The antibody Fv studied here covers a mostly helical surface of the putative catalytic core domain of a MazG NTP pyrophosphohydrolase. That surface mixes histidines, acidic residues and leucines, and includes a short loop between helices.

Target sequence: MNGYFLSEEAKERIKKIHSSSALYNEKAGKEHNERLLELISHHAGEIKELYDANDRHFLVETGDLAVLCFELMLEHKESIDSIMLKCFDRYDKKLASLLNKEVN

Starting antibody: VH: QVQLQESGPGLVKPSETLSLTCTVSGGSLIDTQFTWIRQPPGKGLEWIGYIEDEDIFGYNPSLKSRVTISVDTSKSQFSLKLSSVTAADTAVYYCATLTYDFFNPGRSIIVWGHGTTVTVSS VL: DIQMTQSPSSVSASVGDRVTITCRASQGIKDKLAWYQQKPGKAPKLLIYAASSLESGVPSRFSGSGSGTDFTLTISSLQPEDFATYYCQQERRLPLTFGQGTKVEIK

The predicted pose of the binder on its target:
Amino acid sequence: MNGYFLSEEAKERIKKIHSSSALYNEKAGKEHNERLLELISHHAGEIKELYDANDRHFLVETGDLAVLCFELMLEHKESIDSIMLKCFDRYDKKLASLLNKEVN
Amino acid sequence: QVQLQESGPGLVKPSETLSLTCTVSGGSLIDTQFTWIRQPPGKGLEWIGYIEDEDIFGYNPSLKSRVTISVDTSKSQFSLKLSSVTAADTAVYYCATLTYDFFNPGRSIIVWGHGTTVTVSS
Amino acid sequence: DIQMTQSPSSVSASVGDRVTITCRASQGIKDKLAWYQQKPGKAPKLLIYAASSLESGVPSRFSGSGSGTDFTLTISSLQPEDFATYYCQQERRLPLTFGQGTKVEIK
Repeated sequence: MNGYFLSEEAKERIKKIHSSSALYNEKAGKEHNERLLELISHHAGEIKELYDANDRHFLVETGDLAVLCFELMLEHKESIDSIMLKCFDRYDKKLASLLNKEVN
Repeated sequence: QVQLQESGPGLVKPSETLSLTCTVSGGSLIDTQFTWIRQPPGKGLEWIGYIEDEDIFGYNPSLKSRVTISVDTSKSQFSLKLSSVTAADTAVYYCATLTYDFFNPGRSIIVWGHGTTVTVSS
Repeated sequence: DIQMTQSPSSVSASVGDRVTITCRASQGIKDKLAWYQQKPGKAPKLLIYAASSLESGVPSRFSGSGSGTDFTLTISSLQPEDFATYYCQQERRLPLTFGQGTKVEIK
């Protein structure tokens, strides 16, 4: 374990949310992956609508989208920290590459 | 069921500050925007602004410098202050809540208060 | 700011008539349009959201249509309880703005 992205408390809160979300979807007759992907798409669309509306509520929707994305990682038995640390490294390297190309 | 009740003075002197409180009962405030809307006598509706918290709010630019909306979740109340009032601020003031549906973003449920008349007069 | 213009300012109609109210936005608002009914001394009541979606508990004689800048509220068969003032409201961009209203009177 080389670094942390989320505190243990935050990870436990997200795990609890995911368990409750799964129970709710089961009661509503929805397959959990399908419902998560649907919600991710809807919240992403709403972020743009609110941003275009000059409505700061887009920040709340952005937070909602992040939690949904973490739920999808947990649904597939993956470590949030592991995936996020990998993504930080990928994006940092990509940006560094693009900025060096601009110089050349 | 969410219910809203406006309270405050019905008469305010010109140049003073109009101050109203809305008390919210029968619901959770977690997913909620707290909104003020007014209607001058015989005229249409004017959106004043909303608040969710100290970081997430928005005011009508026509009133922006005179408006403060605040929320006190411990009392289940939110308030409107409108400074430097004139006769043009005479209106029925409605509080409203918009409760967002996390499972259907972009759809919200609006609940209106009963309205309270505020007259600005000497 | 997006200005909302309603037409007509008032209409006088008989029970059973079809009543049509129009609303025009000063710029495109997609389907971000709501219709409200307001009776004297009461708060507005939501009828239609997203231009055409009927709010729960609203009679099916009410319908909404349009997108972009031109929108219509239709009452297919006017009832005595439909005597009220109707407002459109755009939700595309803050500040939220309302039309000036259309008063529907029963002959």

H: and L: mark the antibody's heavy and light chains, each numbered sequentially; unprefixed residues, such as the histidine H57, are the target's. Every structure and outcome is computed, and none has been confirmed by experiment. Each round edits the best design so far, called the reference.

## Round 1: CDR-H2

What do the conservative edits H:Y50F, H:E52D and H:I56L do together? The modelled interaction gets much weaker, and no reliable pose emerges. Originally H:Y50 hydrogen-bonds to D55, H:E52 hydrogen-bonds to H57, and H:I56 rests against R56 and L59. Removing a hydroxyl and shortening an acid could break both bonds, but no single edit can be blamed.

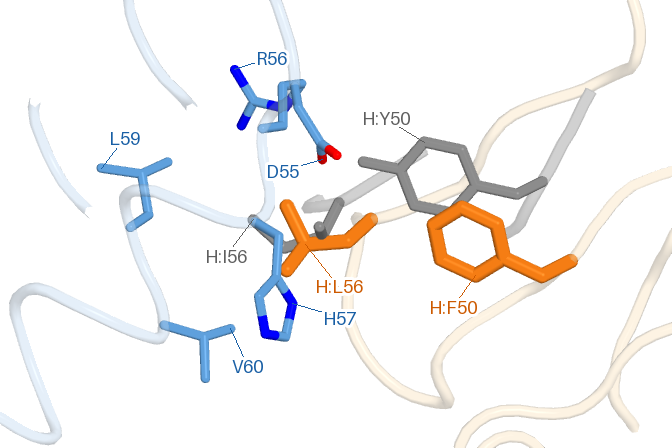
H:I56L and H:Y50F near D55, R56 and H57, with old side chains gray, new ones orange and target residues blue. Dashes in these pictures mark polar contacts in a single prediction; the discussion ignores those that don't recur across predictions.

## Round 2: Heavy position 33

How does H:Q33R fare in CDR-H1? The modelled interaction gets stronger, and this becomes the reference. Glutamine only grazed D55 and H57. Arginine, longer and positively charged, forms a salt bridge with D55, which likely explains the gain.

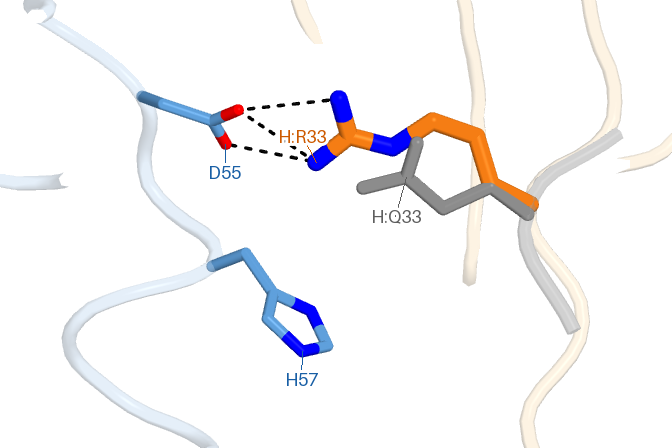
H:Q33R beside D55 and H57.

## Round 3: Heavy position 56

What about H:I56L alone? The modelled interaction is essentially unchanged, so the reference stays. Leucine keeps isoleucine's contact with R56 and adds H57, while hydrogen bonds from H:Y50 to D55 and from the H:F103 backbone to R35 disappear. The similarly sized side chains seem interchangeable here.

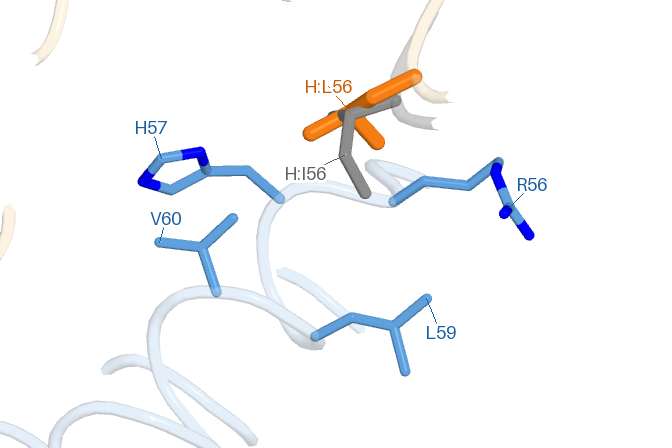
H:I56L with R56, H57, L59 and V60.

## Round 4: Heavy position 50

What does H:Y50K bring to CDR-H2? A weaker modelled interaction. A salt bridge to D55 replaces tyrosine's hydrogen bond, and H:R33 now leans on H57. With H:R33 already pairing with D55, a second positive charge may not repay the loss of the ring.

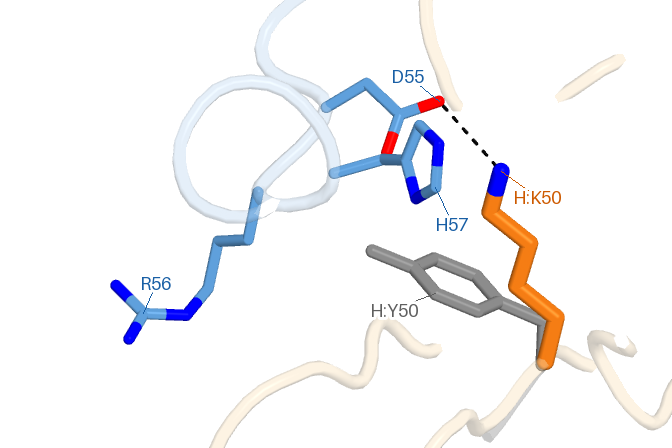
H:Y50K with D55, R56 and H57.

## Round 5: Heavy position 100

And H:Y100N, in CDR-H3? The modelled interaction weakens sharply, leaving no dependable pose. Tyrosine lay against H57, and small, polar asparagine probably cannot replace that broad ring surface.

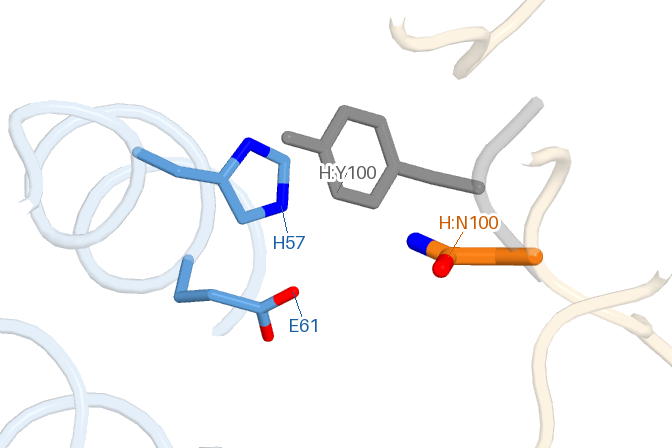
H:Y100N near H57 and E61.

## Round 6: Both chains

How do H:Y50L, H:Y100D and L:L94F combine? They weaken the modelled interaction. Both heavy positions lose steady contact, with D55 and H57 respectively. In CDR-L3, L:F94 preserves leucine's backbone hydrogen bond to A53 and its packing against D55. Elsewhere, H:F102 leaves H43 and H:R107 gains a salt bridge to E49, among other shifts. The missing tyrosines are plausible causes, though the edits cannot be separated.

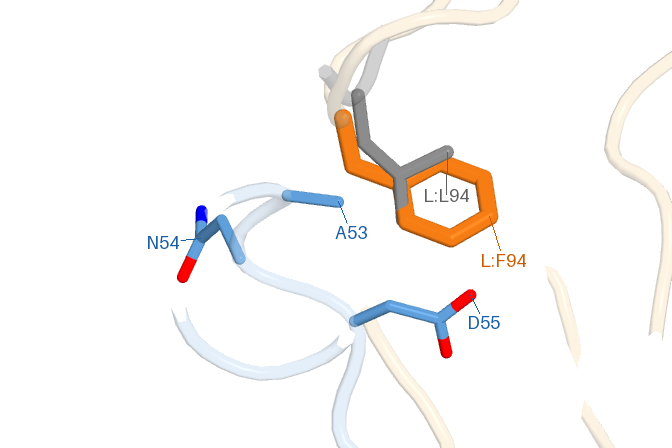
L:L94F beside A53, N54 and D55.

## Round 7: Heavy position 55

Where does H:D55S in CDR-H2 lead? To a stronger modelled interaction and a new reference. Serine keeps aspartate's backbone hydrogen bond to R56, and H:F103 loses its bond to R35, so the contacts do not explain the gain. Shedding negative charge may suit this acidic surface.

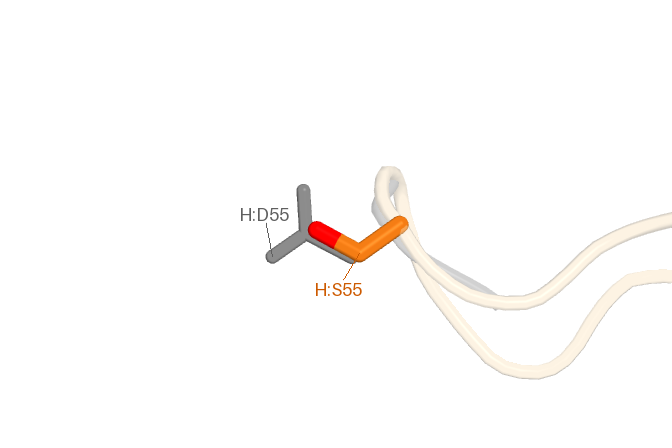
Close-up of H:D55S.

## Round 8: Heavy position 102

What does the added hydroxyl of H:F102Y do in CDR-H3? It makes the modelled interaction much weaker. The ring still sits against H43, D64 and L68, but its backbone hydrogen bond to H43 goes, while H:F103 regains its bond to R35. The hydroxyl may fit poorly and displace the loop.

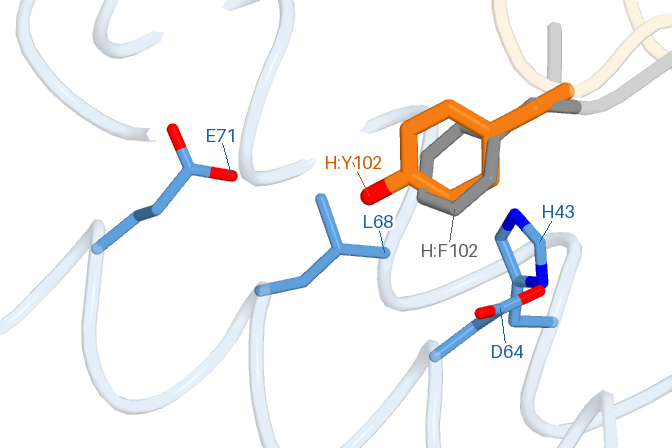
H:F102Y among H43, D64, L68 and E71.

## Round 9: Heavy position 56 again

What happens with the larger ring of H:I56Y? The modelled interaction gets far weaker. Tyrosine adds V60 to isoleucine's contacts with R56 and L59, the H:F103 bond to R35 returns, and L:R92 forms a salt bridge with D52. These additions do not explain the loss. Since leucine was tolerated, bulk or polarity may be responsible.

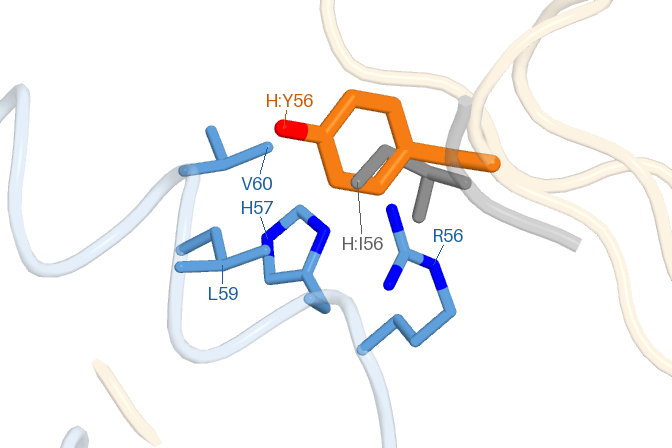
H:I56Y with R56, H57, L59 and V60.

## Round 10: Three loops

What follows from H:Y100N with L:K30R in CDR-L1 and L:R92Y in CDR-L3? The modelled interaction is greatly weakened, with no trustworthy pose. In the reference, H:Y100 meets H57, and both light residues form salt bridges with E49. Because H:Y100N alone already cost the pose, we cannot judge the light edits.

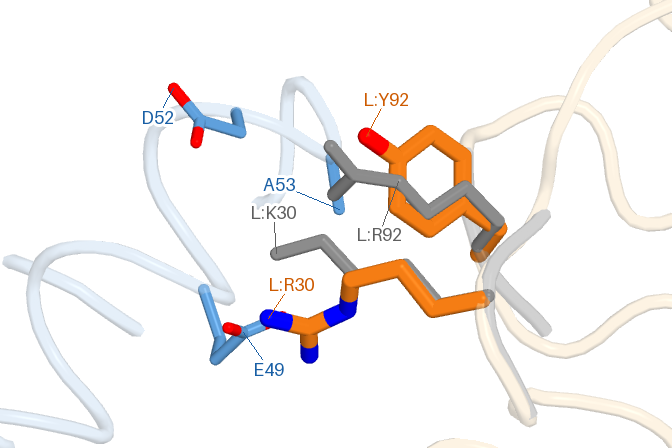
L:K30R and L:R92Y near E49, D52 and A53, with the variant overlaid on the earlier design's pose.

## Round 11: Heavy position 103

How does H:F103Y play out in CDR-H3? The modelled interaction comes out weaker. Tyrosine retains phenylalanine's packing against Y24 and L39 and adds a backbone hydrogen bond to R35. The contacts show no cause, though a hydroxyl may be unwelcome on this nonpolar patch.

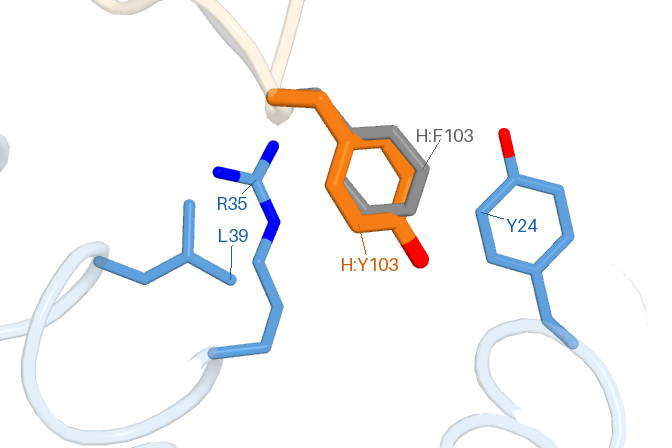
H:F103Y with Y24, R35 and L39.

## Round 12: Heavy position 57

What is the effect of H:F57S in CDR-H2? A far weaker modelled interaction. Both side chains merely brush R56, and the extra bonds to R35 and D52 seen in round 9 reappear. Target contacts offer no explanation; perhaps the ring supports the antibody's own loops.

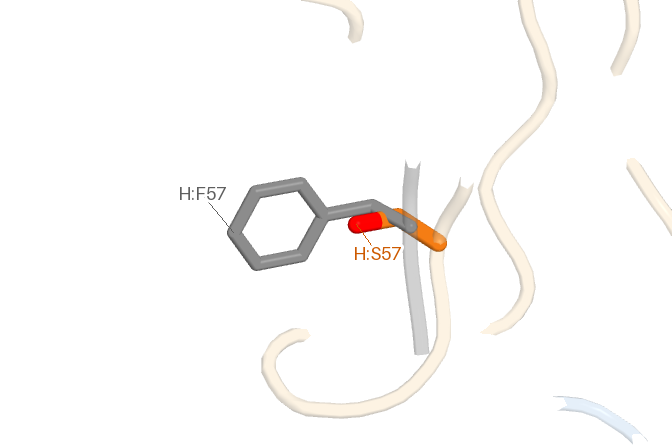
Close-up of H:F57S.

## Round 13: Light position 93

What does L:R93Y do in CDR-L3? It leaves the modelled interaction weaker. Arginine hydrogen-bonded to the D52 backbone and lay against A53. Tyrosine touches both but lacks that bond and the positive charge, which probably suits this acidic stretch.

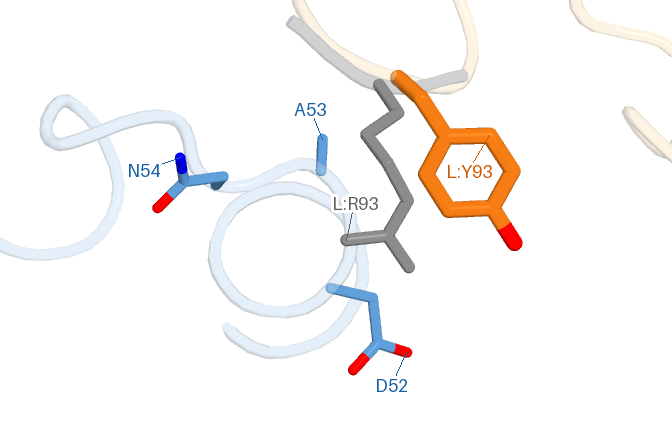
L:R93Y beside D52, A53 and N54.

## Round 14: Heavy position 100 again

How does the long, charged side chain of H:Y100R compare? The modelled interaction gets much weaker. Arginine still touches H57, but H:F102 loses its hydrogen bond to H43, and H:P105 comes off H43 and E46. Together with the asparagine and aspartate variants, this suggests that the tyrosine ring helps position CDR-H3.

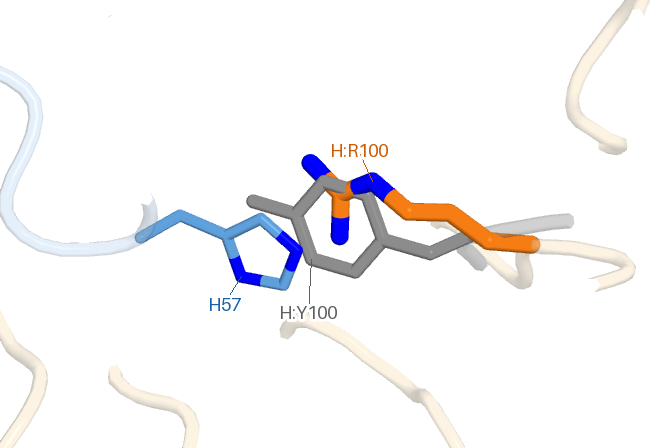
H:Y100R beside H57.

## Round 15: CDR-H2 and CDR-H3

What comes of H:D53S, H:I109T and H:I110V together? The modelled interaction strengthens, giving a new reference. None of these positions steadily touches the target before or after, and L:R93 loses its bond to D52. Reduced negative charge or altered loop shape might help, but the contacts give no reason and no edit can take individual credit.

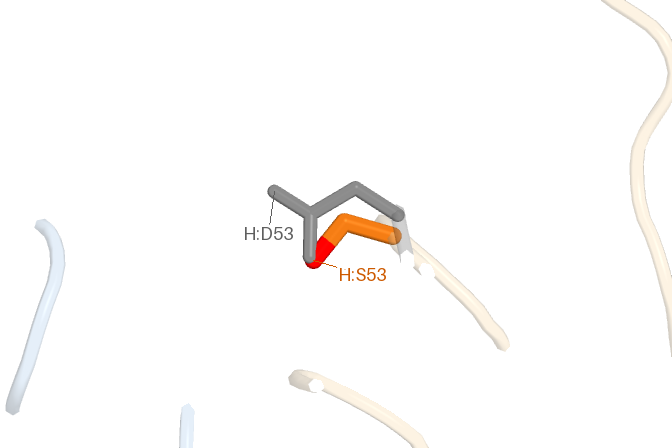
Close-up of H:D53S.

## What the predictions favor

The best design carries H:Q33R, H:D55S, H:D53S, H:I109T and H:I110V. Its modelled interaction is much stronger than the starting design's, and its interface is confidently predicted.

Final antibody: VH: QVQLQESGPGLVKPSETLSLTCTVSGGSLIDTRFTWIRQPPGKGLEWIGYIESESIFGYNPSLKSRVTISVDTSKSQFSLKLSSVTAADTAVYYCATLTYDFFNPGRSTVVWGHGTTVTVSS VL: DIQMTQSPSSVSASVGDRVTITCRASQGIKDKLAWYQQKPGKAPKLLIYAASSLESGVPSRFSGSGSGTDFTLTISSLQPEDFATYYCQQERRLPLTFGQGTKVEIK

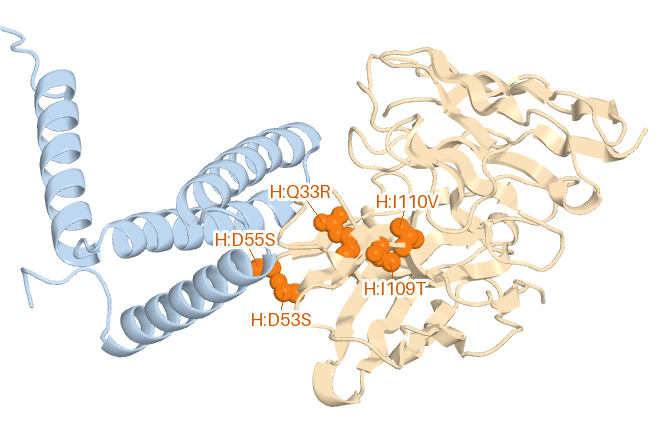
The final complex, with the target pale blue, the antibody pale orange and changed side chains as orange spheres.

Around D55, R56 and H57, the predictions favor a positive H:R33 to pair with D55, tyrosines at H:50 and H:100, and isoleucine or leucine at H:56. H:E52 hydrogen-bonds to H57, and H:Y50 now bonds to the R56 backbone. Serine is preferred to aspartate at H:55, and H:F57 seems needed despite its minimal contact.

Along the helices, they favor phenylalanine at H:102, against H43, D64 and L68, and at H:103, against Y24 and L39, with H:P105 resting on H42, H43 and E46. The light chain supplies L:K30 for E49, arginine at L:93 beside A53, and the L:L94 backbone bond to A53.

They disfavor hydroxyls on those two CDR-H3 phenylalanines, tyrosine at H:56 or L:93, and trading the rings at H:50, H:57 or H:100 for small or charged side chains, even when new contacts appear.